Scientist: The target is an IstB-like ATP-binding domain-containing protein from Lactococcus lactis subsp. cremoris: MAFAKEVSEYYYTGGEGNTVVSGPAGTGKSHLAMSILKDCLQHTDLTVIFASWSEVLHLIKDSFDNKDSFYSTEYFMEVFRNTDLLVIDDIGSEKITEWSMSLLTEVLDARTKTIITTNLKSDEIRKKYHNRTYSRLFRGIGKKHSILKILKISVLVNCHSRRKQ

The starting binder is a nanobody: QVQLQESGGGLVQAGGSLRLSCAASGTTFRIYLMGWYRQAPGKERELVASILLSGSTKYADSVKGRFTISRDNAKNTVYLQMNSLKPEDTAVYYCAVADVSDIRDVGGIIYWGQGTQVTVSS

Predicted structure:
């Protein structure tokens, strides 16, 4: 909880860059990510979204065969572009394809701050994702914040703390 | 808890014009998508036009060049200007919005209006 408040405050005071929360299934990664968003809501009027990555991909895939669907790629990009603090939960649990990697990269490129959770370890992320996607996931991450290891969770936070502008 | 109020339907001669409007009210978090669907007798409901918060639009092929969707974000209101109306445009027109009010529901909740009848006579 104290860590969640620290990460939340980092972002709502203008911090940028991505946070990657990795660790084995059942170690509380999603709970930690949700706690960060809930703390942000308690202190600010910022918009926050907790997005299951598999659900997003499923809804977009369904829209390919249904021209009447609300859940186009464009719709989700609009939501993600306009969300102040976004969690993308559980990348790597679904089949990783060229399409899903490209979409994830596009989302990360459209944003200045994103929290990502995954069951994959850092070396597995590097192995399963193209270098370009890997670079985007860890964009701006430096050494100012400690890697938190709670129940085998690793958290990387951007060191370039600047006012949002 | 979003409520939708539709207006602007009615009877019109072929070649004529109508303007539909739909205002969203109640408890809203953020309405990223607003749109119009229609359902003719014996047919499935189909998308007519939709518009994102940014102003990006999508149209059914059957209405491109004749219909224009627009929105007033300050009023949470969506409009459908329907020109060069044809008898095949006769349907009940439904307003729909996607409201992202739940932190866990990235797709949002889809709310539907009651529908307004548009009848185009030959």
């Amino acid at each position: 909880m104290a860590f969640a408040k620290e990460v939340s405050e980092y972002y709502y005071t203008g911090g940028e860059g991505n946070t990657v929360v990795s660790g084995p299934a059942g170690t509380g990664k999603s709970h930690l990510a949700m706690s960060i968003l809930k703390d942000c809501l308690q202190h600010t009027d910022l918009t926050v979204i907790f997005a299951s990555w598999s659900e997003v991909l499923h809804l977009i895939k369904d829209s390919f065969d249904n021209k009447d669907s609300f859940y186009s790629t464009e719709y989700f990009m609009e939501v993600f572009r306009n969300t102040d603090l976004l969690v993308i939960d559980d990348i790597g649990s679904e089949k990783i394809t060229e399409w899903s990697m490209s979409l994830l990269t596009e989302v990360l490129d459209a944003r200045t701050k994103t929290i990502i959770t995954t069951n994959l370890k850092s070396d597995e992320i590097r192995k399963k994702y193209h270098n370009r996607t890997y670079s985007r996931l860890f964009r701006g991450i430096g050494k100012k914040h400690s890697i938190l290891k709670i129940l085998k969770i690793s958290v990387l936070v951007n060191c370039h703390s600047r006012r949002k502008q | 808890q979003v409520q939708l109020q539709e207006s602007g339907g009615g009877l019109v001669q072929a070649g004529g014009s109508l303007r539909l409007s739909c205002a969203a009210s109640g408890t809203t978090f953020r309405i990223y998508l607003m749109g119009w669907y229609r359902q003719a007798p014996g047919k499935e409901r189909e998308l007519v036009a939709s518009i994102l918060l940014s102003g990006s639009t999508k149209y059914a092929d059957s209405v491109k060049g004749r219909f224009t969707i627009s929105r007033d974000n300050a009023k949470n209101t969506v409009y459908l200007q329907m020109n060069s109306l044809k008898p095949e445009d006769t349907a009940v027109y439904y307003c729909a919005v996607a409201d992202v009010s739940d932190i866990r529901d990235v797709g949002g909740i889809i709310y539907w209006g009651q529908g307004t009848q548009v009848t185009v006579s030959s």

Numbering sequentially along each chain, how does it sit?

Colleague: Binder Y32, L33 and L52 lie against the target helix carrying Y75 and E78, while the framework meets the target loop at D68 and F70. CDR3 reaches the strand around target F50 and the helix bearing M34. Every structure, gain and loss here comes from computation, not measurement.

Scientist: What do S54K and G107V do together?

Colleague: They are predicted to destabilize the complex greatly. Binder S54 hydrogen-bonds to target E78, whereas lysine only grazes N82 and D84, and neighboring binder L53 loses its E78 bond too. V107 packs on target Y71 and moves its backbone bond there from Y75. Losing the hold on E78 is a plausible cause, though neither mutation is isolated.

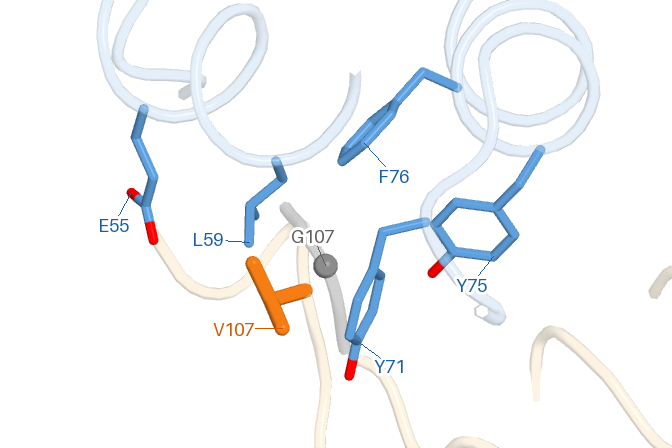
G107V near target Y71, Y75 and F76, with the old side chain gray, the new one orange and target residues blue. These views use one predicted model apiece and draw its polar contacts as dashes; the discussion ignores those that don't recur across predictions.

Scientist: And Y32D in CDR1?

Colleague: It gives a much poorer predicted binder. The tyrosine spans target Y75, E78, V79 and N82, while aspartate hardly reaches Y75 and V79. It probably costs both the broad packing surface and an unwelcome negative charge near E78.

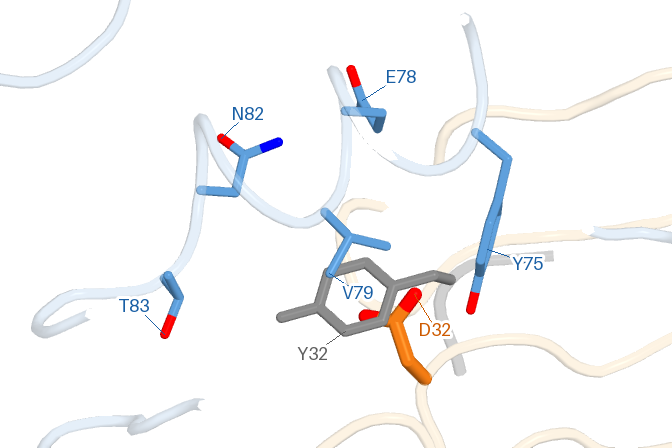
Y32D with target Y75, E78, V79 and N82.

Scientist: How does R30Q fare?

Colleague: Predicted binding is reduced. Arginine and glutamine both just brush target T47, so the contacts don't explain the drop.

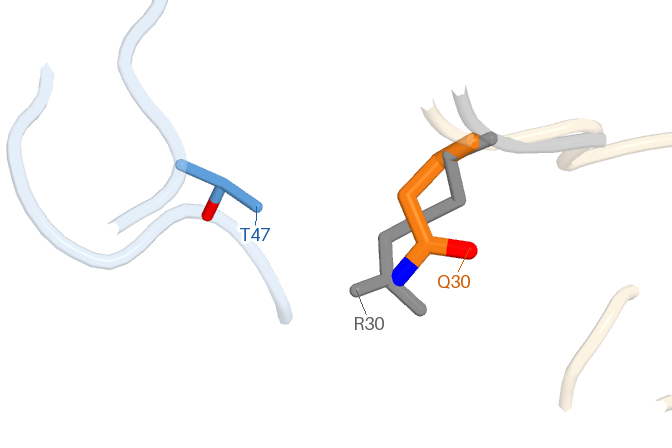
R30Q beside target T47.

Scientist: What about K58D with R104I?

Colleague: The pair is computed to be highly unfavorable. In the parent, K58 hydrogen-bonds to the backbone of target K67, and R104 rests on target M34 and F50. Aspartate cannot donate that bond, but this candidate has no reliable placement, so its contacts are unknown.

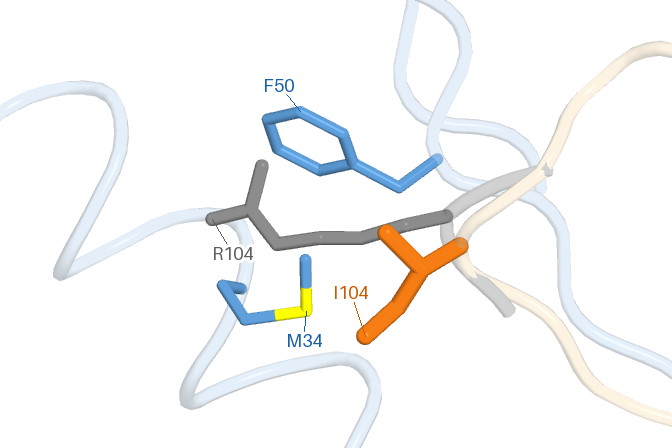
R104I with target M34 and F50.

Scientist: Suppose the mutations are L52Y and V100M.

Colleague: The modelled interaction gets far weaker. Binder L52 touches target E74, Y75 and E78, but tyrosine keeps only E78. Methionine meets target I49 just as valine does. Binder Y32 also leaves Y75 and E78, and binder Y37 loses its bond to D68, suggesting that the added bulk unsettles the fit.

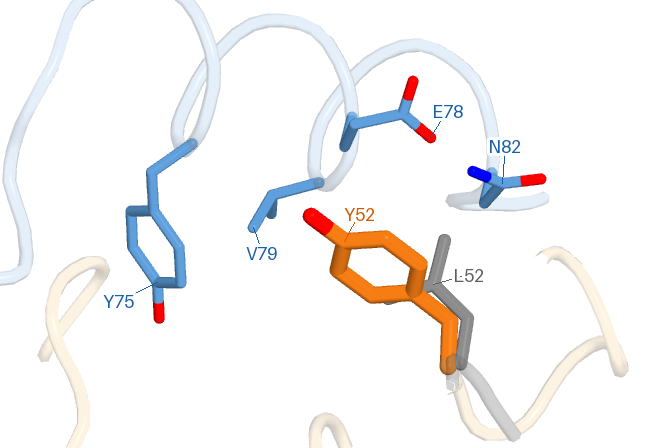
L52Y near target Y75 and E78, with the old binder laid onto the new pose.

Scientist: What happens with A98V and V106A?

Colleague: Predicted binding is improved, and this candidate becomes the parent. V98 adds target F70 to alanine's contact with Y75, a natural setting for a larger nonpolar group. A106 gives up target I49, A51 and V56 but keeps F76 and F80 and gains a backbone bond to Y75. Binder G107 now bonds to Y71, and binder S56 to E74. The smaller residue may let CDR3 settle differently, but the credit belongs to the pair.

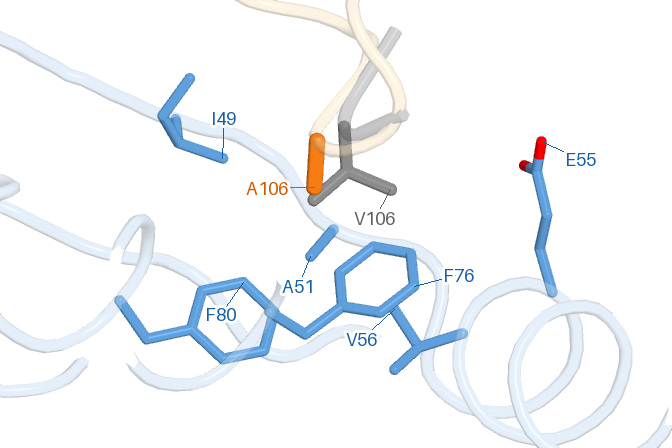
V106A among target I49, A51, V56, F76 and F80.

Scientist: On that parent, what do K58D and G108Y do?

Colleague: They make a far poorer predicted binder. The parent's K58 bonds to target K67, and its G108 skims Y71 and Y75; the candidate cannot be placed with confidence. K58D is common to both uncertain poses, which casts suspicion on it, though a tyrosine replacing glycine could also crowd the loop.

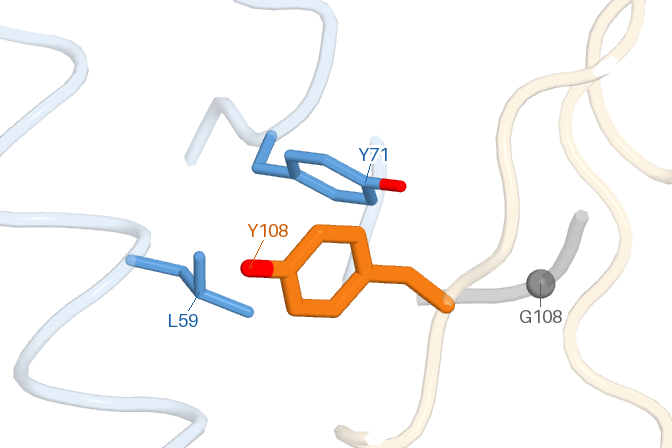
G108Y with target L59 and Y71.

Scientist: And Y32F combined with G108S?

Colleague: That is computed to be unfavorable. Without the hydroxyl, binder residue 32 keeps target V79 and N82 but loses E78. Serine, like glycine, only skims Y71 and Y75. The pose shifts, with binder V98 leaving Y75 and I103 leaving M34 and L37, despite new bonds elsewhere. Either mutation could drive that movement.

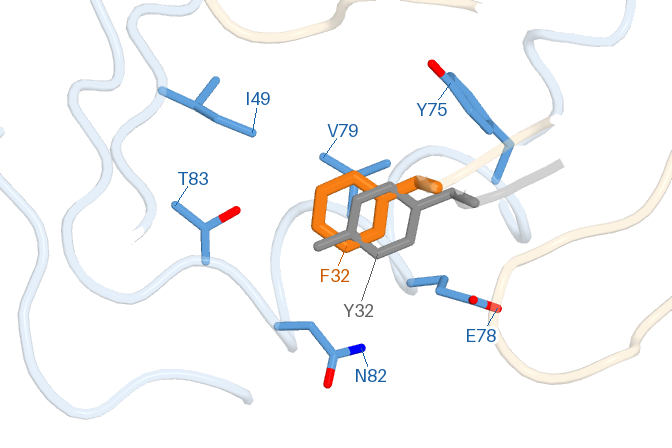
Y32F with target Y75, E78, V79 and N82.

Scientist: How about L52I and K58W?

Colleague: Predicted binding is sharply reduced. Isoleucine retains target E78 but misses E74 and Y75, perhaps because it branches closer to the backbone than leucine. Tryptophan finds no lasting contact to replace the K67 bond, and binder L47 comes away from target D68.

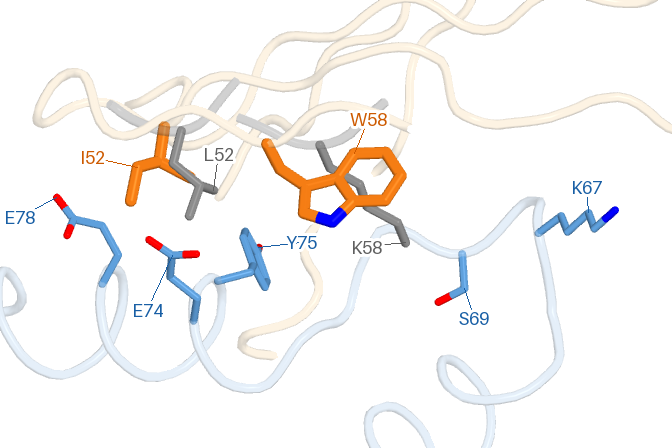
L52I and K58W near target K67, E74, Y75 and E78.

Scientist: What comes of F29L with S54H?

Colleague: The modelled interaction gets weaker. Neither residue at binder position 29 holds a steady target contact. Histidine keeps serine's hydrogen bonds to target E78 and adds packing, yet binder I103 loses target L37 and K38. The local contacts don't account for the result, and the two mutations can't be separated.

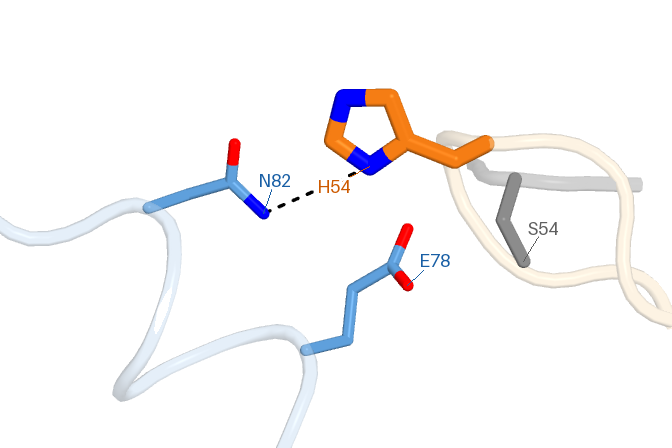
S54H with target E78 and N82.

Scientist: What does L33V do alone?

Colleague: It is predicted to stabilize the complex, so it joins A98V and V106A in the parent. Both leucine and valine sit on target F70 and Y75. The shorter side chain may fit those rings more comfortably, but the contacts show no difference.

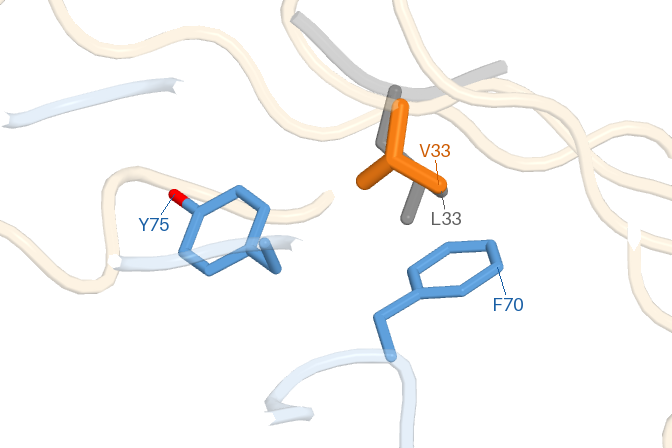
L33V against target F70 and Y75.

Scientist: And L52T?

Colleague: It is computed to be strongly unfavorable. Leucine's packing on target E74, Y75 and E78 dwindles to a faint touch on E78. Threonine is shorter and more polar, and probably cannot cover this face of the helix. In CDR3, I103 switches its backbone pairing from target F50 to V48, and R104 leaves M34.

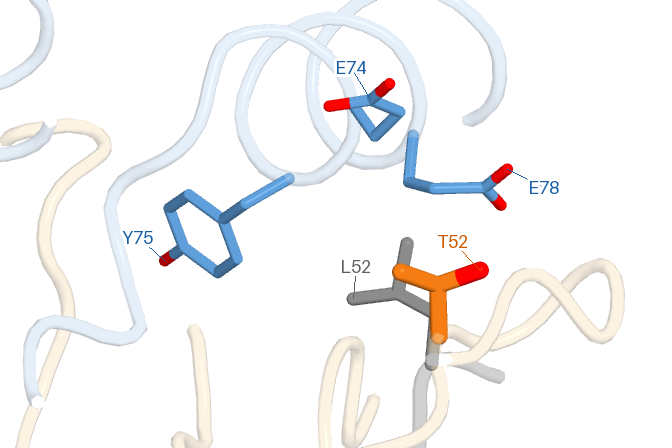
L52T with target E74, Y75 and E78.

Scientist: What is the effect of I109T?

Colleague: Predicted binding is essentially unchanged, and the parent stays. Neither side chain makes steady contact with the target. CDR3 rearranges just as it does with L52T, which suggests that the earlier penalty comes from position 52 itself.

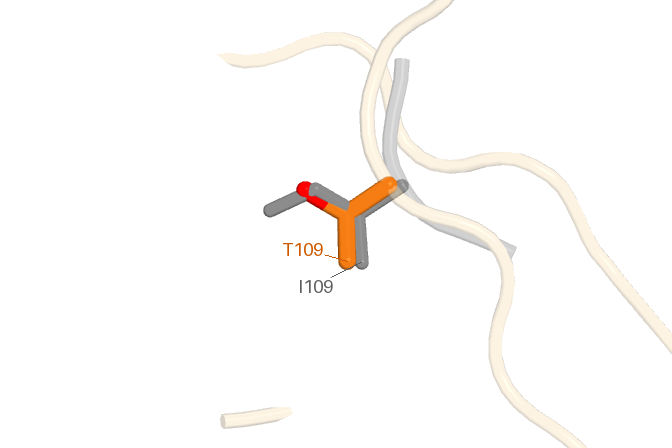
I109T, with no target residue close enough to be drawn.

Scientist: What about Y32G and V97Q?

Colleague: They are predicted to destabilize the complex. Glycine leaves only a trace of the tyrosine's contact with target Y75 and V79, and glutamine loses valine's light touch on F70. Binder I31 picks up target T47, V79 and N82, which may partly make up for the missing ring.

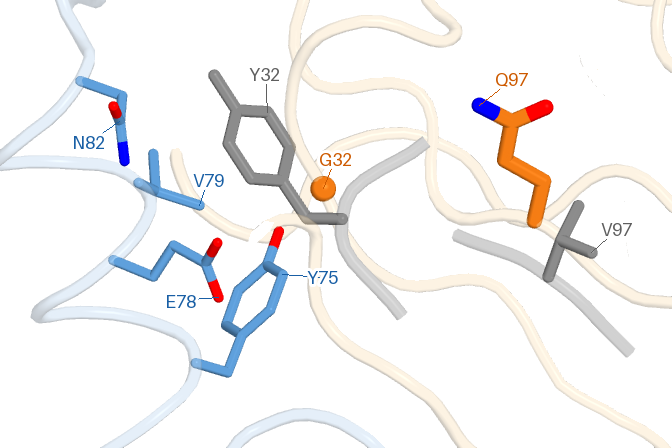
Y32G and V97Q near target Y75, E78, V79 and N82.

Scientist: And R30H with A96L?

Colleague: The modelled interaction stays about as strong, so neither is carried forward. Histidine packs on target T47, whereas arginine grazes N82. Leucine meets target F70 as alanine does, and binder I110 gains that ring while binder Y37 and S50 lose it. Contacts seem to be traded without net benefit.

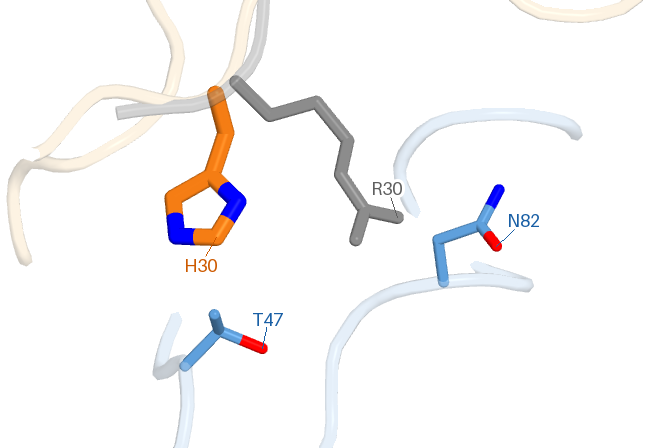
R30H with target T47 and N82.

Scientist: Which design comes out best overall?

Colleague: The one carrying L33V, A98V and V106A, a better predicted binder than the start, with a confidently modelled interface: QVQLQESGGGLVQAGGSLRLSCAASGTTFRIYVMGWYRQAPGKERELVASILLSGSTKYADSVKGRFTISRDNAKNTVYLQMNSLKPEDTAVYYCAVVDVSDIRDAGGIIYWGQGTQVTVSS

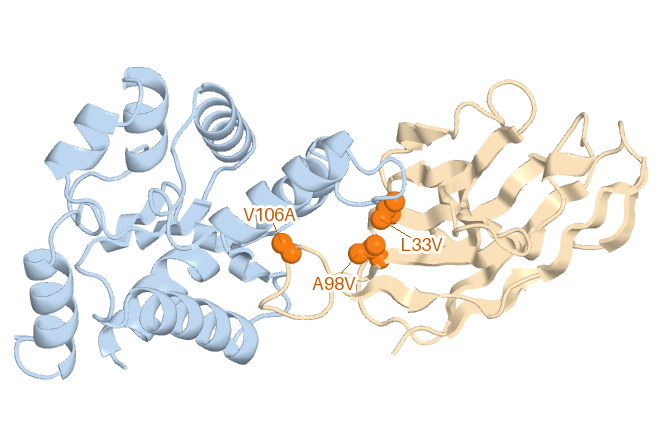
The whole final complex, with the target pale blue, the binder pale orange and the side chains that differ from the start as orange spheres.

Scientist: So what does this target want from a binder?

Colleague: The predictions favor close nonpolar packing around target F70 and Y75, with hydrogen bonds alongside. That means compact valines at binder 33 and 98, the latter paired with alanine at 106 against target F76 and F80. On the helix carrying E78, they favor binder Y32 for its broad ring, L52 for its shape and reach, and S54 as a small hydrogen-bond donor. Binder K58 supplies a donor to the backbone of target K67, although it is never varied alone. Binder Y37 and L47 hold target D68, and I103 pairs with the strand at F50, but alternatives there are untested.

The clearest things to avoid are aspartate at binder 32, threonine at 52 and glutamine at 30. Every other replacement at 32, 52, 54 or 58 also comes with reduced predicted binding, though always beside a second mutation. Threonine at 109, and histidine at 30 with leucine at 96, appear tolerated but bring no predicted gain.